# Fitting a nanobody to a charged helical surface

A surface crowded with charged side chains poses an awkward chemical problem. Those groups are comfortable in water, and a binder that covers them has to supply new partners. The site on this target, a DUF6966 domain-containing protein from Enterobacteriaceae, was such a surface: mostly helical, with glutamates, aspartates and lysines surrounding a few hydrophobic residues.

Target sequence: MKNDVRKLIADIVKILRENDEGYWADIFEKHSVELNYNYDECLYKLRGLYGGMGSFNDLVLHRSGMPLKDENNELDLLRKELYRLIK

Starting nanobody: QVQLVETGGGLVQAGGSLRLSCATSGFTFSNYRMGWYRQAPGKERELVASINDEGRGLYADSVKGRFTISRDNAKNTISLEMNSLKPDDTAVYYCNIISSRSPIGRNWGQGTQVTVSS

Modelled complex:
Amino acid sequence: MKNDVRKLIADIVKILRENDEGYWADIFEKHSVELNYNYDECLYKLRGLYGGMGSFNDLVLHRSGMPLKDENNELDLLRKELYRLIK
Amino acid sequence: QVQLVETGGGLVQAGGSLRLSCATSGFTFSNYRMGWYRQAPGKERELVASINDEGRGLYADSVKGRFTISRDNAKNTISLEMNSLKPDDTAVYYCNIISSRSPIGRNWGQGTQVTVSS
């Protein structure tokens, strides 16, 4: 469970950095470090990222102002699986 | 020359199983996230499973629990084990990298037809 969450966050950070989402990547990377110290607190913070308009759940990856297709499909799989593990 | 060759499709009864394989060449396979896509007649191609460079699989809700993606970096292959097949799984199945940034991803194989009869 904890190891799966850590690995999934690492995948999320990678795709975010590759697609110009440094702000979101920094947030997840910080949580990745925190998992080793404060697992339950980290889960609470991660759940908070999925709420509301403009949240992680609404994020769309772009290139040159155009929405990407394949990368967003992968991000959809990643964020759904992370939510399943942390809810 | 980038090549992606999908095999293993066929006709199967609902509830049956198939194992698809994708042989790749012409690029450094181990560097890429890979996906299995499917395209039913009149529909857009959809990503149904992905696998990262370390072998962790992710799945669309429609196939989760029934399909298993795997990779063998030594053989430059990915596979899709499909169990509990449904008529809605009928499609041509394709493999590719998951990146529109790389010209490698513009190369598509012929796909392999999966037909699930009721």

Every structure here was computed, and every gain, loss or lack of change was an estimate rather than a measurement. Residues are numbered sequentially along each chain, not by an antibody scheme, and belong to the nanobody unless assigned to the target. In each round, a script made one or more replacements in the incumbent, the best design so far.

## CDR2 and CDR3 against the target's helices

Round 1 tried S50→V in CDR2, where the serine formed a hydrogen bond with target E74. The replacement was predicted to be tolerated, with no real change, and the starting design remained the incumbent. Valine rested against the same glutamate, which gained a salt bridge from the nanobody's R33. These contacts may have offset the lost hydrogen bond.

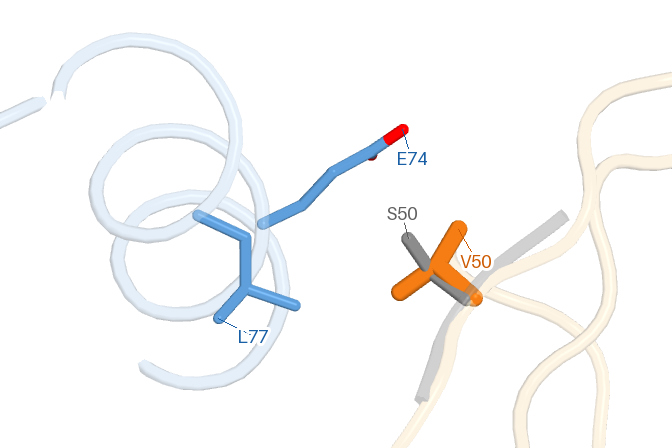
S50→V beside target E74 and L77, with the old side chain in gray, the new one in orange and target residues in blue. The close-ups each come from a single predicted structure, whose polar contacts are dashed; only those that persist from model to model count as bonds in the text.

Round 2 moved to CDR3 with S100→G + R101→K. S100 hydrogen-bonded to target E71 through both side chain and backbone, while R101 bonded to the backbone of target E18 and lay against target E18 and R63. The pair was predicted to be damaging and was dropped. No reliable binding geometry emerged. Glycine removes a hydroxyl and loosens a loop, which could explain the loss, but the two replacements were not separated.

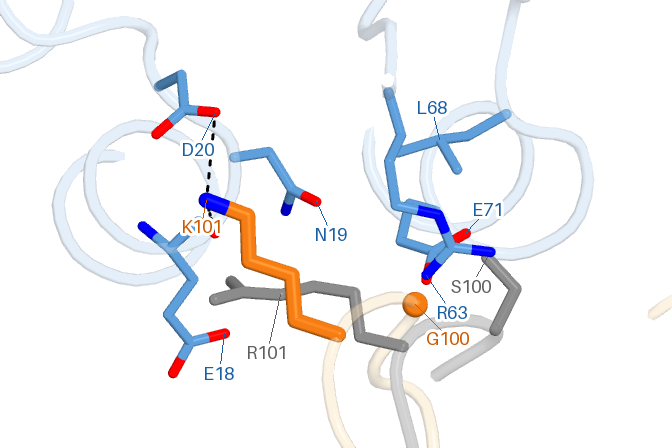
S100→G + R101→K, with target residues including E18, R63 and E71.

In round 3, I98→T + S99→L changed an isoleucine that leaned on target D70 and E74 and a serine that only grazed target D70 and E71. This too was predicted to be damaging. The variant could not be placed on the target with confidence, leaving it unclear whether the more polar threonine, the bulkier leucine or both were responsible.

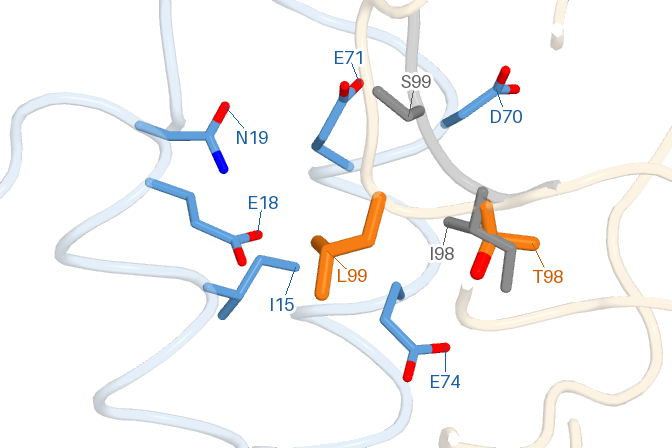
I98→T + S99→L laid onto the incumbent's pose, near target D70, E71 and E74.

Round 4 combined L58→Y + R101→K. L58, in CDR2, sat against target L77, L78 and E81, and R101 held the backbone of target E18 close to the like charge of target R63. The combination was predicted to be advantageous and became the incumbent.

Y58 touched target L8, D11, L77 and L78 and hydrogen-bonded to that aspartate, while K101 kept the backbone bond. Nearby, R33 gained a salt bridge to target E74 as S50 lost its hydrogen bond there. A ring tipped with a hydroxyl plausibly suits a leucine patch bordered by an acid, although the lysine may also have contributed.

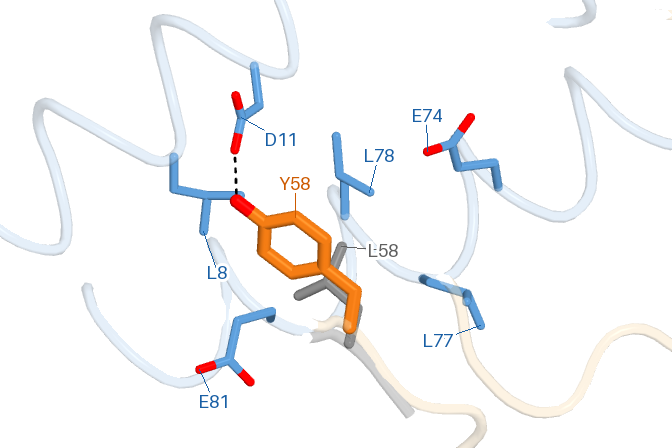
L58→Y among target L8, D11, L77 and L78.

Round 5 tested S50→Y + K101→R. S50 now simply rested on target E74, and K101 contacted target E18 and R63. The prediction was strongly damaging, with no dependable model of the complex. Since arginine at 101 had been accommodated in the starting design, crowding by the large ring at 50 seemed the likelier cause.

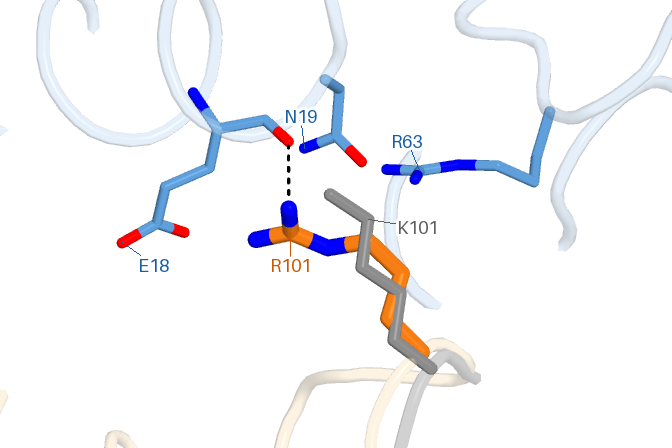
K101→R beside target E18, N19 and R63.

Round 6 paired S50→D + Y59→V, replacing the serine next to target E74 and a CDR2 tyrosine that hardly reached target L77. Together they were predicted to be severely damaging, and the binding geometry was uncertain. Aspartate would have put one negative charge beside another, though an effect of losing the tyrosine could not be excluded.

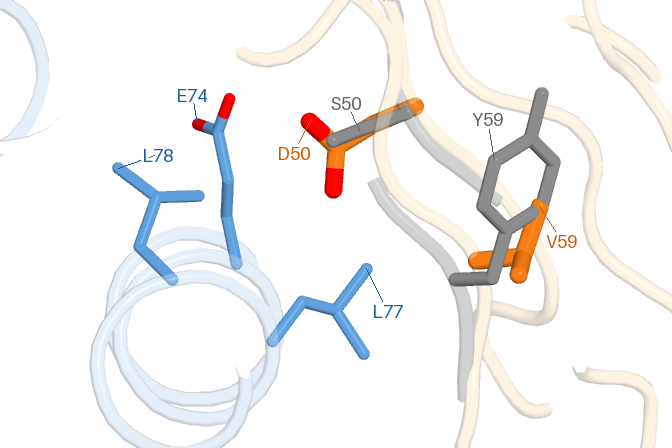
S50→D + Y59→V laid onto the incumbent's pose, with target E74, L77 and L78.

## CDR1 and its neighbors around target E74

Round 7 made the single replacement R33→Y. This CDR1 arginine formed salt bridges with target E18 and E74, despite lying near the positive charge of target K14. Tyrosine was predicted to be highly damaging and gave no trustworthy pose. A neutral ring cannot balance two carboxylates, so the arginine's charge was probably central to this part of the interface.

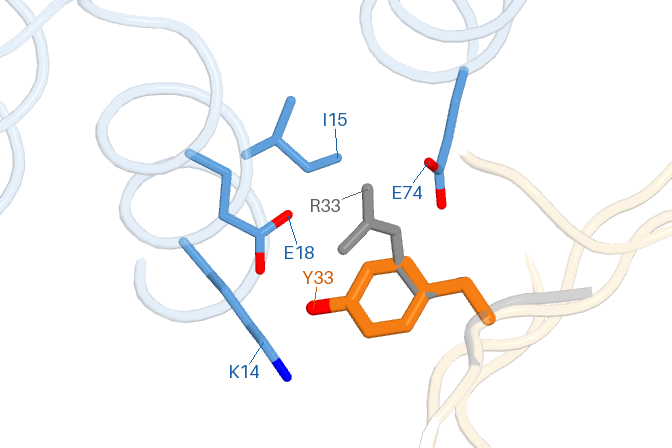
R33→Y laid onto the incumbent's pose, among target K14, I15, E18 and E74.

Round 8 tried R33→Y + N52→L, changing the same arginine along with a CDR2 asparagine that hydrogen-bonded to target D11. Again the result was predicted to be strongly damaging, and no convincing complex was found. Leucine did not rescue the loss of arginine, and its own effect could not be read against so large a setback.

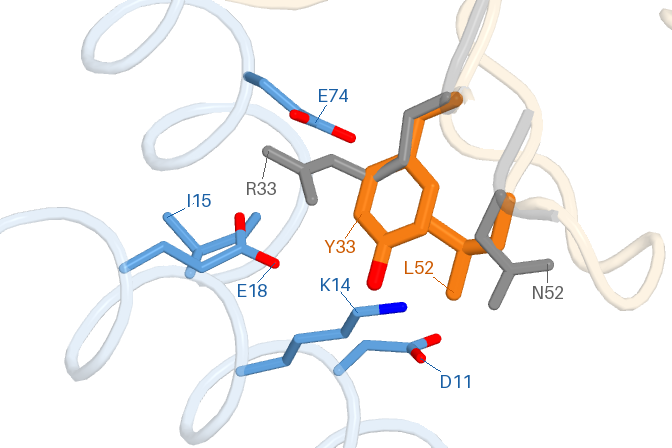
R33→Y + N52→L laid onto the incumbent's pose, near target D11, E18 and E74.

Round 9 returned to the serine against target E74 with S50→N. Modest as it looked, the replacement was predicted to be severely damaging. There were no reliable contacts to inspect. Asparagine reaches farther than serine or valine, and its amide may have lacked either room or suitable hydrogen-bond partners.

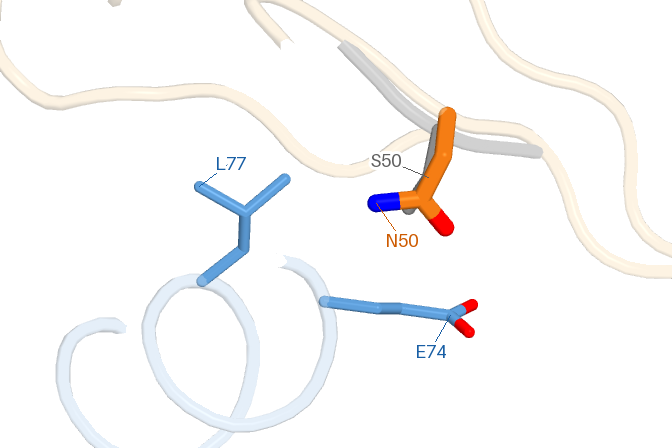
S50→N laid onto the incumbent's pose, beside target E74 and L77.

## Polar contacts in CDR3 and CDR2

Round 10 introduced S100→P, where the serine made backbone hydrogen bonds to target R63 and E71 and a side-chain bond to the latter. Proline was predicted to be damaging. It kept the bond to target R63 but merely touched target E71. In addition, I98 lost contact with target D70, and K101 lost its bond to target E18. Proline has neither a hydroxyl nor a backbone NH to offer a glutamate, which probably accounted for much of the decline.

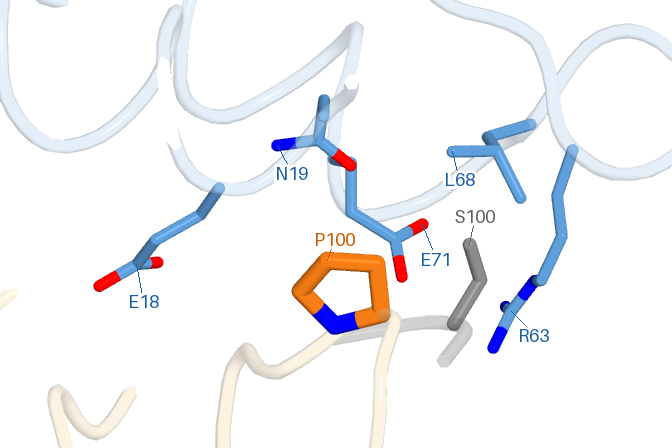
S100→P near target R63 and E71, with the earlier binder laid onto the new pose.

In round 11, R56→D reversed the charge of a CDR2 residue that formed a salt bridge with target D11 while lying against the positively charged target K7. The reversal was predicted to be heavily damaging and left the pose unresolved. It suggested that pairing with the target's aspartate mattered more than avoiding its lysine.

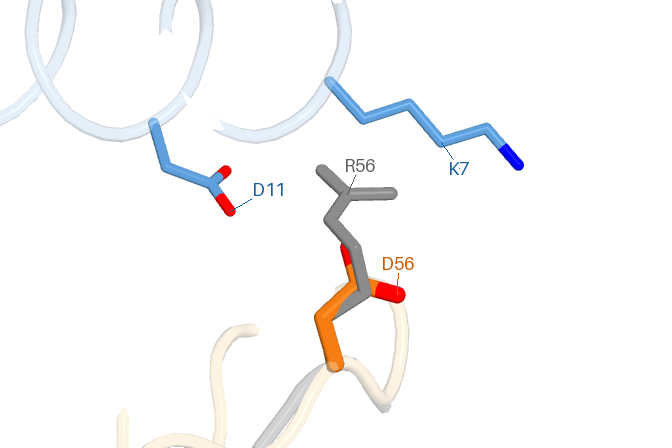
R56→D laid onto the incumbent's pose, with target K7 and D11.

## Along CDR2, from target L77 to K14

Round 12 tested Y59→W at a position that only brushed target L77. Tryptophan was predicted to be tolerated, an essentially neutral result, so the round 4 design stayed the incumbent. The larger ring made equally little contact, although framework R45 gained a salt bridge to target D70. Extra bulk here apparently had little to engage.

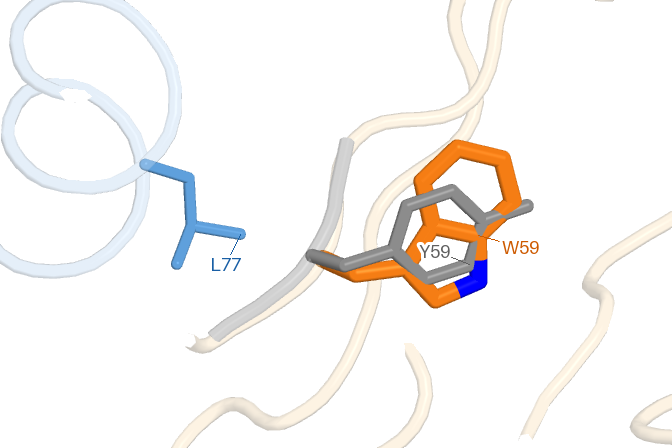
Y59→W near target L77.

Round 13 used D53→E to lengthen the acid that formed a salt bridge with target K14. This was predicted to be advantageous, and the variant took over as incumbent. E53 made the same salt bridge, so the contacts alone did not explain the gain. The extra methylene may have let the charges meet with less strain.

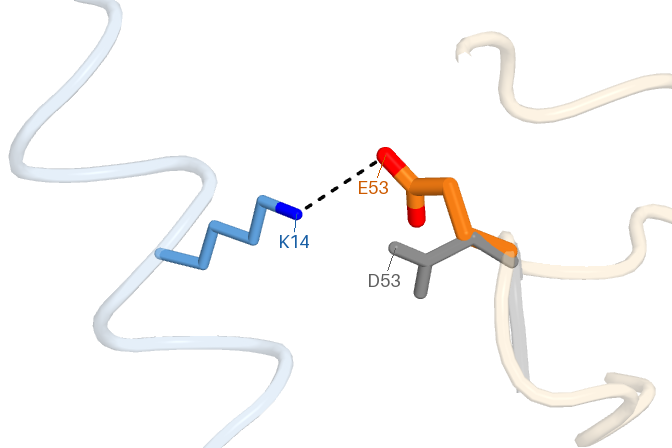
D53→E opposite target K14.

Round 14 brought S50→V + Y59→S. By then S50 only skimmed target E74 and L77, and Y59 still scarcely touched that leucine. The prediction was advantageous, and both replacements were carried forward.

V50 settled against target E74 and L77, S59 stayed peripheral, and Y58 lost its contact with target L77. A compact, branched side chain may have filled a small gap at 50. However, valine alone had been neutral in the starting design, so the gain could also have depended on S59 or on the intervening replacements.

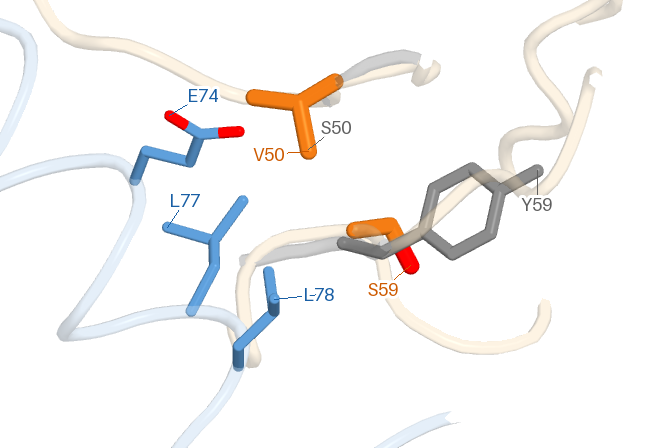
S50→V + Y59→S with target E74, L77 and L78.

## Beside the target's aspartates

Round 15 trimmed CDR3 with I98→V, where the isoleucine lay against target D70 and E74. Predicted to be advantageous, it gave a new incumbent. Valine kept only the contact with target D70, but S99 gained a hydrogen bond to target E71 and S100 gained one to target D70. The smaller side chain may have allowed the loop to sit closer to these acids.

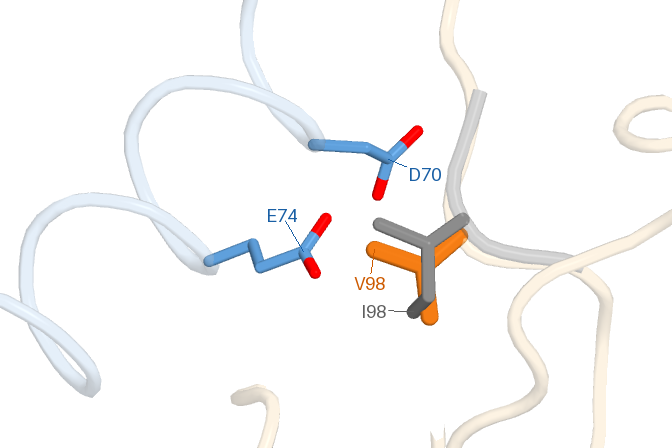
I98→V beside target D70 and E74.

Round 16 tried N52→Y at the CDR2 asparagine that hydrogen-bonded to target D11. The replacement was predicted to be strongly damaging and was not kept.

Tyrosine pressed against target D11 and L78 and hydrogen-bonded to target E74, while the framework gained contacts with target K69 and E74. In exchange, the asparagine's bond disappeared, V50 came away from target E74 and L77, and framework Y37 lost a hydrogen bond to target D70. The ring seemed to have made room for itself by shifting the rest of the interface.

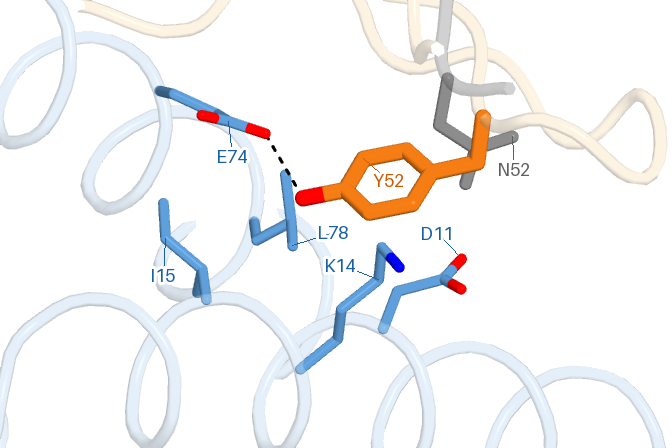
N52→Y among target D11, K14, I15, E74 and L78.

## The interface as a whole

The best design was the incumbent from round 15, which was predicted to be far better than the start. It carried S50→V + D53→E + L58→Y + Y59→S + I98→V + R101→K.

Final nanobody: QVQLVETGGGLVQAGGSLRLSCATSGFTFSNYRMGWYRQAPGKERELVAVINEEGRGYSADSVKGRFTISRDNAKNTISLEMNSLKPDDTAVYYCNIVSSKSPIGRNWGQGTQVTVSS

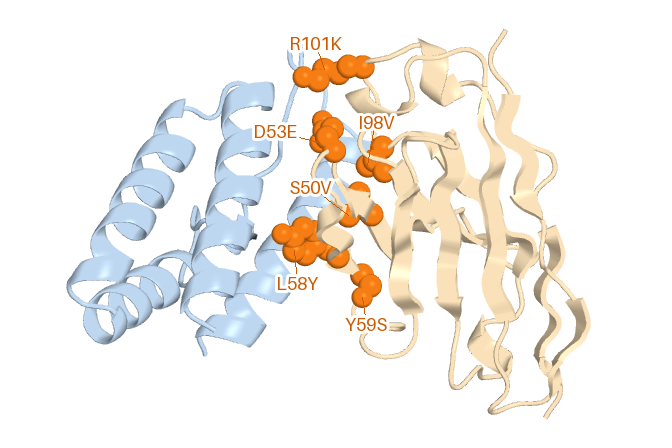
The final complex, with the target in pale blue, the nanobody in pale orange and side chains that differ from the start as orange spheres.

The predictions favored a binder that answered the target's charges locally: arginine at 33 for target E18 and E74, arginine at 56 for target D11, and glutamate at 53 for target K14. They also favored small hydrogen-bond donors, with asparagine at 52 for target D11 and serines at 99 and 100 for target D70 and E71. Lysine or arginine at 101 could reach the backbone of target E18.

Among these polar contacts, the preferred packing came from compact valines at 50 and 98. The best design also had tyrosine at 58, spanning target L8, L78 and D11, and framework L47 against target N73 and L77. Position 59 made little contact and accommodated both large and small side chains.

The predictions argued against removing the positive charge at 33, reversing it at 56, or putting a bulky ring at 52. They also disfavored longer polar side chains at 50 and proline at 100. On this surface, added contacts were of little value when they displaced the ones already in place.